Q: The target is the conjugal transfer protein TraK from Caballeronia: MEKMSLSQRIAAQVLAESTGPSGAVNRATFLGIQSEVQRAIEEGWSILAIHRALQDSGVISFGYQAFRRYVKALIIDKNLAGIRTNQR

The starting nanobody, numbered sequentially along its chain, is: DVQLVESGGGLVHPGGSLRLSCAASGRSISTYGMGWFRQAPGKDREFVAAINGNGSITYYADSVQGRFTISRDNDKNSVYLQMNSLKPEDTAVYYCAAALSVQDARYEEVIEYWGRGTQVTVSS

Predicted starting complex, target first:
């Protein structure tokens, strides 16, 4: 029976998200559905439920932790892509 | 970086009322789902109430439904818990919590920011 520990799964996901240009593609994909995600949050859905629906339908391929980071940065804290934390 | 500070706790007789406040600083919480949790001595921290960003959706634990009311004032960057008809079982440290959605604010595992807590003691 093949099993990876939770720690091994987390490490593999972090590595996959940090290699090559896939991070930029994932961010662009999220920006394309940002309004839909924001609406779902306002309707009271959990971040996990939203991620699962989008992943199951093939709209996104990236993991839940990356999805949470995009939600926080781009919807909740409203950080713009390409705008880093400059002077406030 | 959001800092959450609770106040309004204290000692009250059964049947009494208290109003807890949670003041946020560092960043606006108007887009966060906000909630209250509580932890009695020797017990796990448990969900009490949650409210979404504009206040249109609320959730309550069954044990407090009808007695507690969560509210928020985004202009004051604050969240409140009105606690009526208090019982000895409500004795706990109460924590303010911020999450990415109101549904996530019901589950301690996905809370983004926690307050330091305020003690509520209901004693006959």
């Amino acid at each position: 029976m093949e099993k990876m520990s939770l720690s091994q799964r987390i490490a593999a996901q972090v590595l996959a998200e940090s290699t090559g240009p896939s991070g930029a593609v994932n961010r662009a994909t999220f920006l394309g559905i940002q309004s839909e995600v924001q609406r779902a949050i306002e309707e009271g859905w959990s971040i996990l439920a939203i991620h699962r629906a989008l992943q199951d339908s093939g709209v996104i391929s990236f993991g839940y932790q990356a999805f949470r980071r995009y939600v926080k940065a781009l919807i909740i804290d409203k950080n713009l892509a390409g705008i880093r934390t400059n002077q406030r | 970086d959001v800092q959450l500070v609770e106040s309004g706790g204290g000692l009250v007789h059964p049947g009494g009322s208290l109003r807890l406040s949670c003041a946020a600083s560092g960043r606006s919480i108007s887009t966060y789902g906000m909630g209250w949790f509580r932890q009695a001595p020797g017990k796990d921290r448990e969900f009490v109430a949650a409210i979404n960003g504009n206040g249109s959706i609320t959730y309550y634990a069954d044990s407090v439904q009808g007695r507690f009311t969560i509210s928020r004032d985004n202009d004051k960057n604050s969240v409140y818990l009105q606690m009526n008809s208090l019982k000895p079982e409500d004795t706990a440290v109460y924590y303010c919590a911020a999450a990415l959605s109101v549904q996530d604010a019901r589950y301690e595992e996905v809370i983004e920011y926690w307050g330091r807590g305020t003690q509520v003691t209901v004693s006959s």

A: Structures and outcomes here all come from computational prediction, with nothing measured in a lab.

Q: Round 1 makes T31E and L100R in the binder. T31, in CDR1, hydrogen-bonds to the backbone of target I76 and rests against that residue. L100, in CDR3, nestles among target I47, R68, V71, K72 and I76. Does this variant lose affinity?

A: Yes, predicted affinity falls sharply, and no reliable pose emerges. Arginine probably suits neither the greasy patch nor its positive neighbors, though T31E may share the blame.

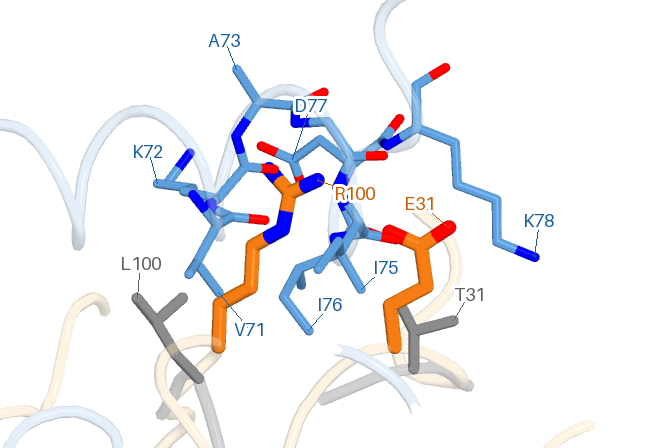
L100R and T31E overlaid on the parent's pose near target V71 to K78, with old side chains gray, new ones orange and target residues blue. The close-ups each come from a single predicted structure, whose polar contacts are dashed; the text goes by what most predictions agree on, which may be fewer bonds.

Q: Round 2 pairs T31N, again at the contact with target I76, with Q103R in CDR3, where the glutamine lies against target S46. What's the likely effect?

A: Likely a large loss in binding. The complex is too uncertain to show contacts, so the two effects cannot be separated.

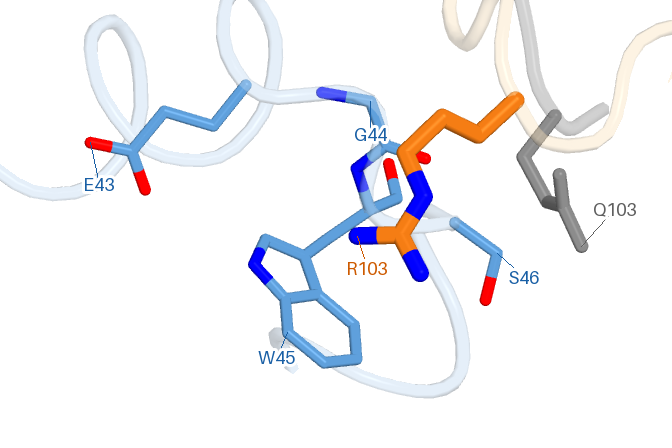
Q103R overlaid on the parent's pose beside target E43 to S46.

Q: Round 3 is L100W alone, replacing the leucine nestled between target I47 and I76. Is it a downgrade from the parent?

A: Yes, a steep predicted downgrade, with no dependable pose. Tryptophan is hydrophobic too, so its bulk and shape are the likely problem.

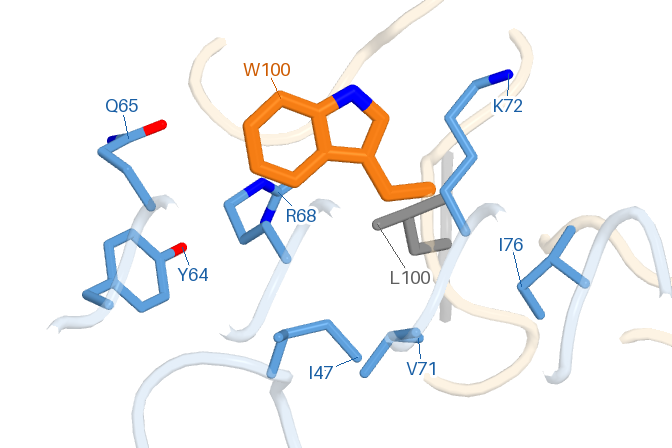
L100W overlaid on the parent's pose among target I47, R68, V71, K72 and I76.

Q: Round 4 is Y113D. This CDR3 tyrosine lies along target K72 and hydrogen-bonds to it. Does that make a better or a worse binder?

A: A worse one, by prediction. Aspartate only grazes K72, and binder E112 stops packing against that lysine, although binder Q103 gains a hydrogen bond to the target G44 backbone. An opposite charge apparently cannot replace the ring's reach and surface.

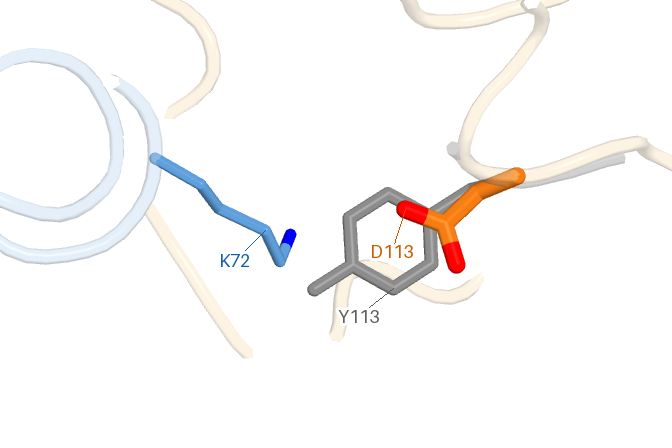
Y113D beside target K72.

Q: Round 5 combines T31V, at the hydrogen bond to target I76, with I57K in CDR2, where the isoleucine leans on target E43. Is it a gain or a loss?

A: A heavy loss in the model, which cannot place the binder reliably. Valine lacks threonine's hydroxyl, which may matter, but the lysine could also be responsible.

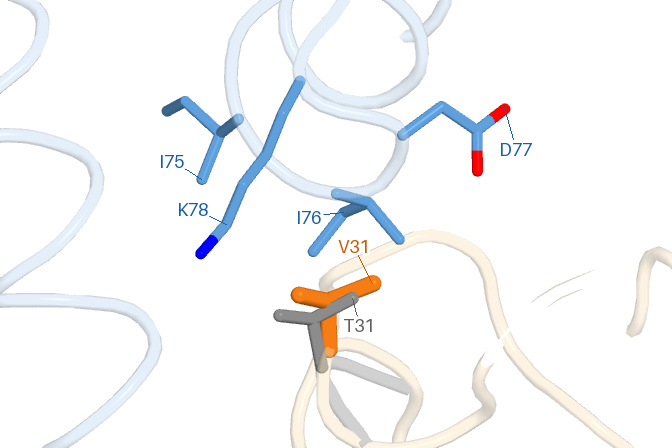
T31V overlaid on the parent's pose near target I75 to K78.

Q: Round 6 is R27K in CDR1, where the arginine only brushes target D77. Any binding penalty?

A: None; it is a predicted bonus, and this variant becomes the parent. The lysine packs against D77 and forms a salt bridge with it, despite sitting near the positive target K72. The shorter side chain seems to position its charge better.

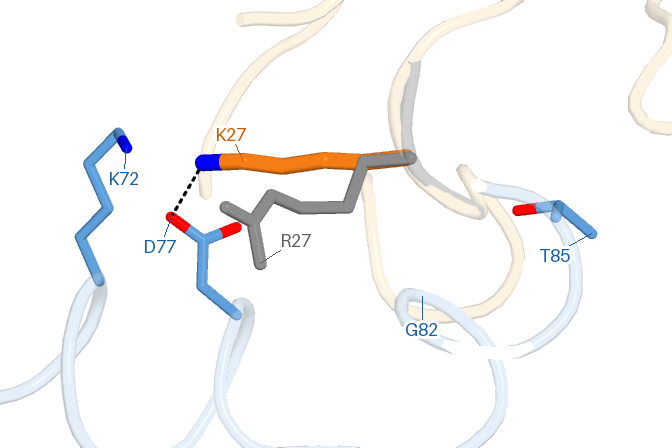
R27K near target K72 and D77, with the old binder overlaid on the new pose.

Q: Round 7 makes Y32H and V110D. In CDR1, Y32 rests on target I76 and hydrogen-bonds to target D77. In CDR3, the V110 backbone hydrogen-bonds to target R68. Is affinity lost?

A: Yes, a great deal is predicted to be lost. Histidine keeps both contacts, while D110 loses the hydrogen bond and hardly reaches R68. Binder K27 also no longer sits near target K72. Suspicion falls on V110D, but neither mutation is tested alone.

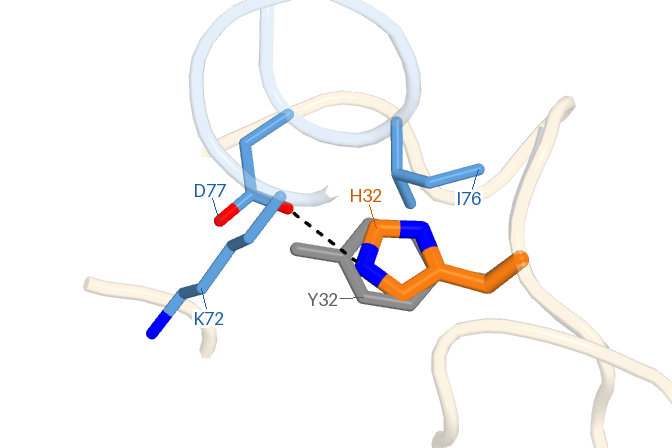
Y32H beside target K72, I76 and D77.

Q: Round 8 brings G26N, at a CDR1 glycine with no lasting target contact, and S101Y, at a CDR3 serine touching target I47. What's the likely effect?

A: Likely a major loss in binding, with no trustworthy pose. Tyrosine may crowd the area around I47, or losing glycine may strain CDR1.

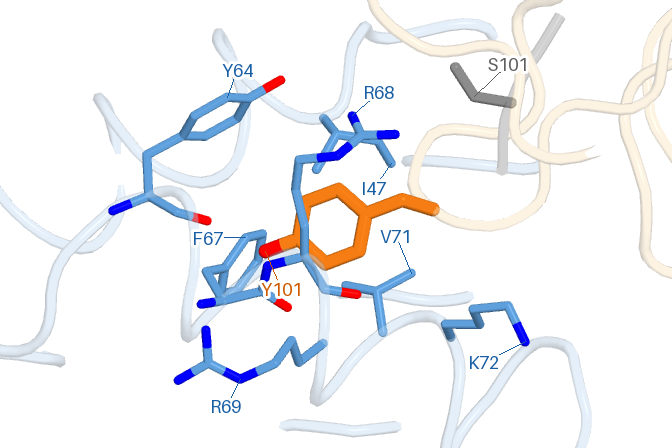
S101Y overlaid on the parent's pose near target I47, Y64, R68 and V71.

Q: Round 9 joins S28A, where the CDR1 serine skims target T85, with T31V at the contact with target I76. Should this count as a downgrade?

A: Yes, a severe one in the prediction, and the pose is uncertain. Both T31V variants fare badly, which suggests the hydroxyl matters, though each carries a second mutation.

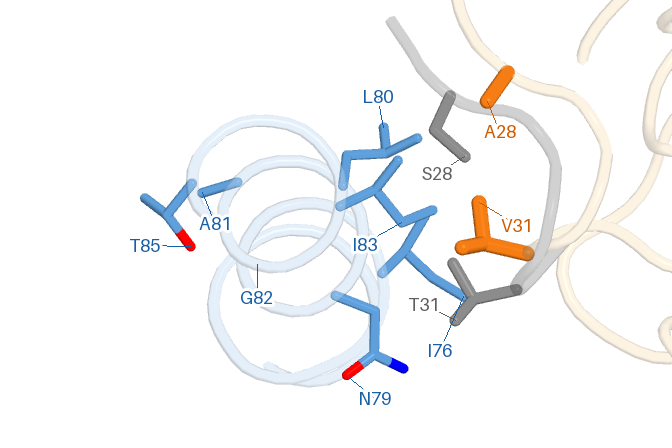
T31V and S28A near target I76, L80 and T85.

Q: Round 10 makes G26R and K27I. The glycine has no regular partner, and the lysine forms the salt bridge to target D77. Better binder or worse?

A: Worse, according to the model. Neither new residue keeps contact with the target. The missing salt bridge is the likeliest cost, and an arginine next door does not replace it.

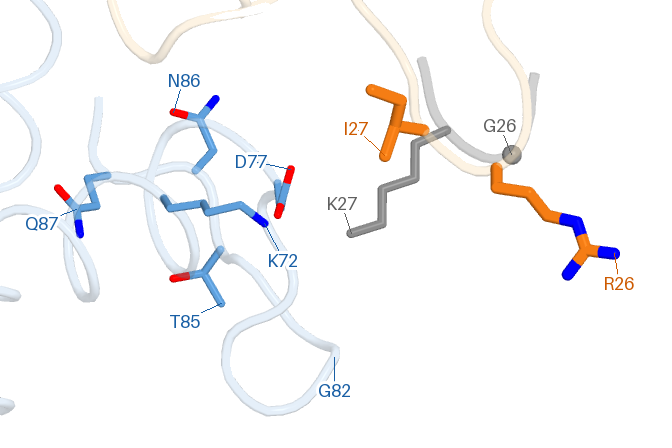
K27I and G26R near target K72, D77 and T85.

Q: Round 11 has Y32F, at the tyrosine touching target I76 and D77, and N52V, at a CDR2 asparagine just within reach of target E42. Gain or loss?

A: Seemingly a large loss, as the prediction settles on no convincing complex. Both mutations remove hydrogen-bonding groups near acidic target residues, and either could be the cause.

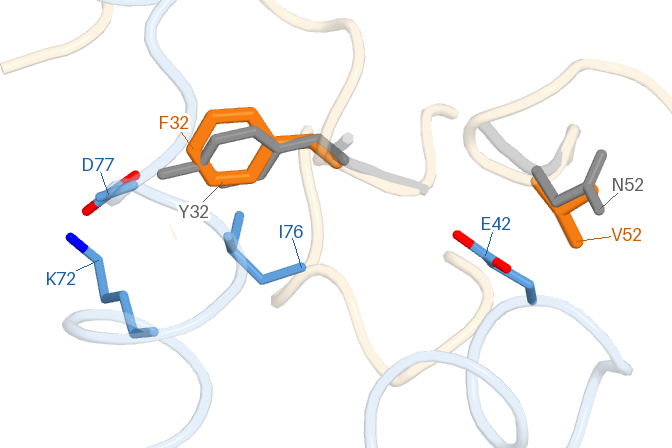
Y32F and N52V overlaid on the parent's pose near target E42, I76 and D77.

Q: Round 12 is K27E alone, changing the lysine that pairs with target D77 and sits near target K72. Any penalty?

A: Yes, a large predicted penalty, with no reliable pose. Glutamate might be expected to suit K72, but repulsion from D77 and loss of the salt bridge probably count for more.

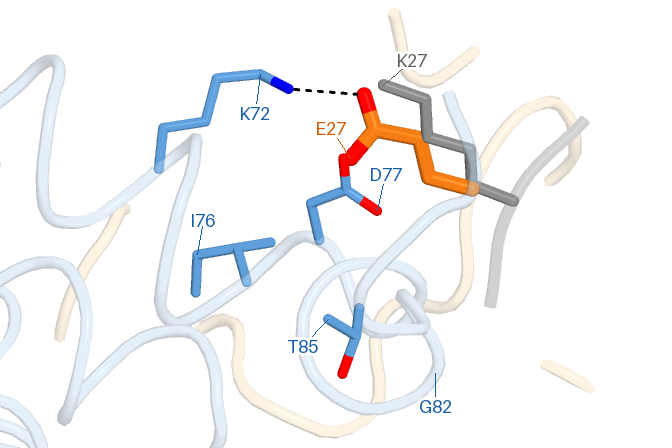
K27E near target K72, I76 and D77.

Q: Round 13 makes G53A and N54S in CDR2, where neither residue has a steady hold on the target. Does the variant lose affinity?

A: No, it gains predicted affinity and becomes the parent. S54 hydrogen-bonds to target E42 through both side chain and backbone, while A53 just grazes it. Binder N52 now hydrogen-bonds to the side chain and backbone of E42, and binder I57 settles against target E43 again. Together, the mutations seem to arrange the loop's hydrogen-bond donors around the glutamate.

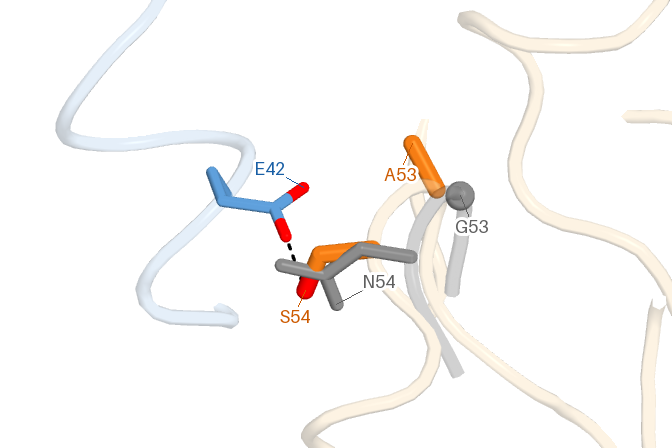
N54S and G53A beside target E42.

Q: Round 14 is Q103R by itself. In this parent, the glutamine hydrogen-bonds to the backbone of target G44 and lies against target W45 and S46. What's the likely effect?

A: Likely a large loss in binding, with the binder's placement uncertain. In these surroundings, arginine may be unable to reproduce the glutamine's fit along the target loop.

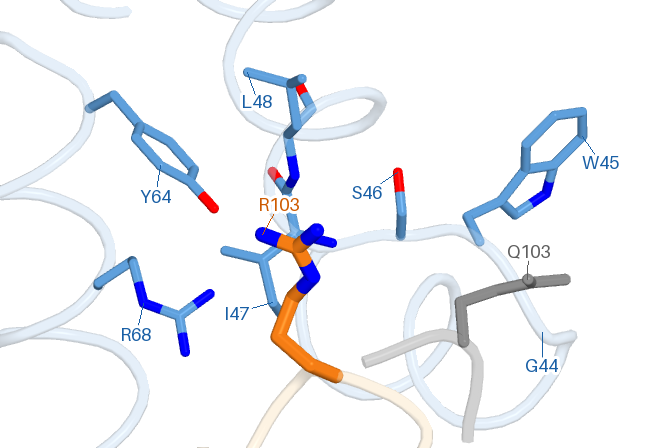
Q103R overlaid on the parent's pose near target G44, W45, S46 and I47.

Q: Round 15 puts T31N and Q103R on the present parent, changing the residues that touch target I76 and the target's G44 to S46 loop. Is that a downgrade?

A: Yes, a large computed downgrade, again without a dependable pose. Q103R alone does similar damage, so this says little about T31N.

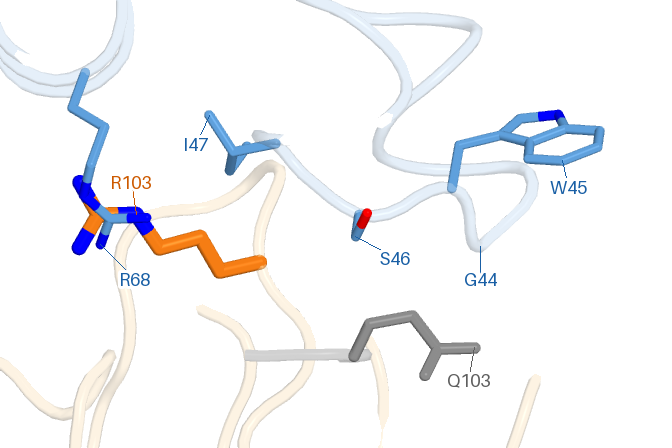
Q103R overlaid on the parent's pose beside target G44 to I47 and R68.

Q: Round 16 combines Q103R, at that same loop contact, with R106M, at a CDR3 arginine that has no sustained contact with the target. Better binder or worse?

A: A better binder in the prediction, so both mutations pass into the parent. R103 keeps only the contact with target S46, and M106 has no steady partner. However, binder V102 now rests on target G44, and binder D104 packs against target I47 and hydrogen-bonds to its backbone.

Since Q103R alone fares badly, R106M changes its effect, though the contacts do not show how. Removing one arginine may offset the charge of adding another, or let CDR3 settle differently.

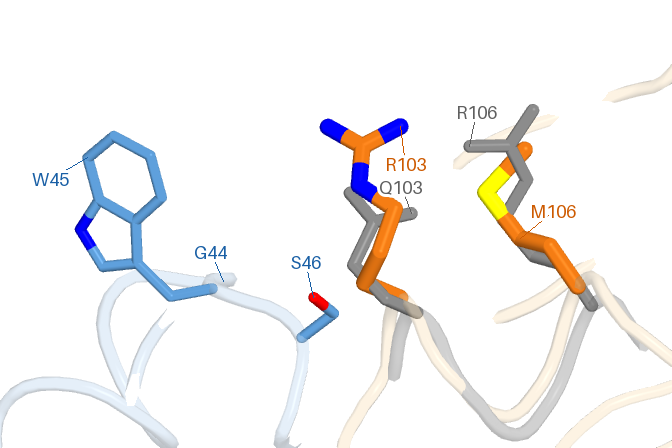
Q103R and R106M near target G44, W45 and S46.

Q: Round 17 makes Y59R and D104Q. The CDR2 tyrosine lightly touches target G44. The aspartate holds target I47 and forms a salt bridge with target R68. Gain or loss?

A: A large predicted loss, with no credible pose. Neutral glutamine cannot form that salt bridge, a plausible cause, although Y59R may contribute.

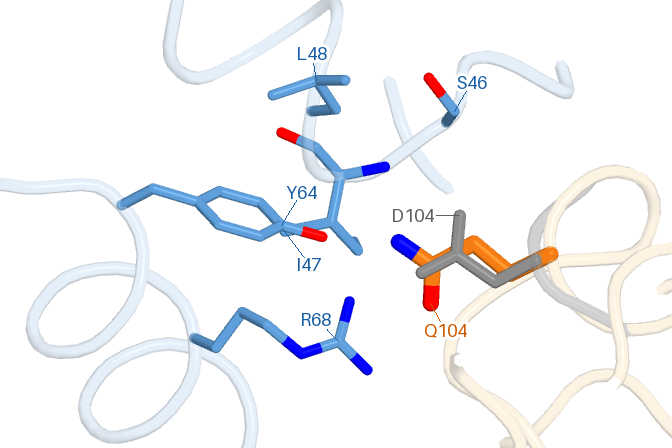
D104Q overlaid on the parent's pose near target S46, I47 and R68.

Q: Round 18 makes K27S, at the salt bridge to target D77, and L100E, at the leucine among target I47, R68, V71, K72 and I76. Any binding penalty?

A: Yes, a heavy one is predicted, and the pose is unresolved. Serine gives up the charge pairing, and glutamate would put a charge against hydrophobic residues. Either could account for it.

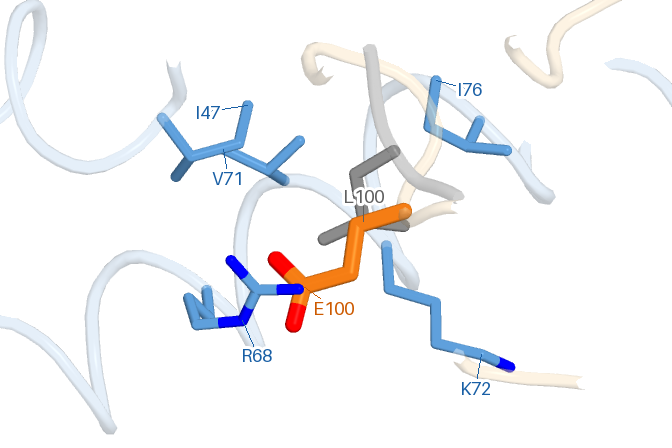
L100E overlaid on the parent's pose among target I47, R68, V71, K72 and I76.

Q: Which design comes out best overall?

A: The round 16 design, carrying R27K, G53A, N54S, Q103R and R106M. It is predicted to bind far better than the start, with a confidently modelled interface.

Its sequence is: DVQLVESGGGLVHPGGSLRLSCAASGKSISTYGMGWFRQAPGKDREFVAAINASGSITYYADSVQGRFTISRDNDKNSVYLQMNSLKPEDTAVYYCAAALSVRDAMYEEVIEYWGRGTQVTVSS

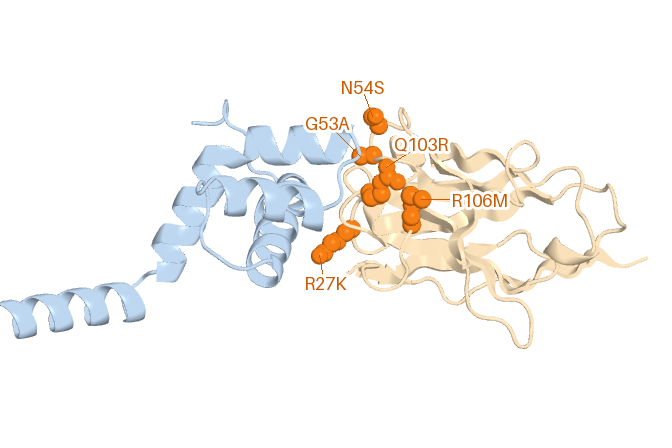
The final complex, with the target pale blue, the binder pale orange and side chains that differ from the start as orange spheres.

Q: What does this target want from a binder?

A: The predictions favor a medium-sized hydrophobic side chain, leucine, at binder position 100, against the helical patch of target I47, V71 and I76. Around it, binder D104 and E112 supply negative charges for target R68, the V110 backbone hydrogen-bonds to that arginine, and the Y113 ring lies along target K72.

In CDR1, they favor lysine at 27 for target D77, with T31 and Y32 providing both packing and hydrogen bonds at target I76 and D77. In CDR2, they favor the small polar N52 and S54 around target E42, with A53 between them and I57 against target E43. Binder S101, V102 and R103 follow the target's G44 to S46 loop, but R103 is favored only alongside M106.

The clearest things to avoid are tryptophan at 100, glutamate at 27, aspartate at 113 and Q103R on its own. Charges at 100, aspartate at 110, a large ring at 101 and replacements for T31, Y32 or D104 also look unfavorable, though that evidence comes only from paired mutations.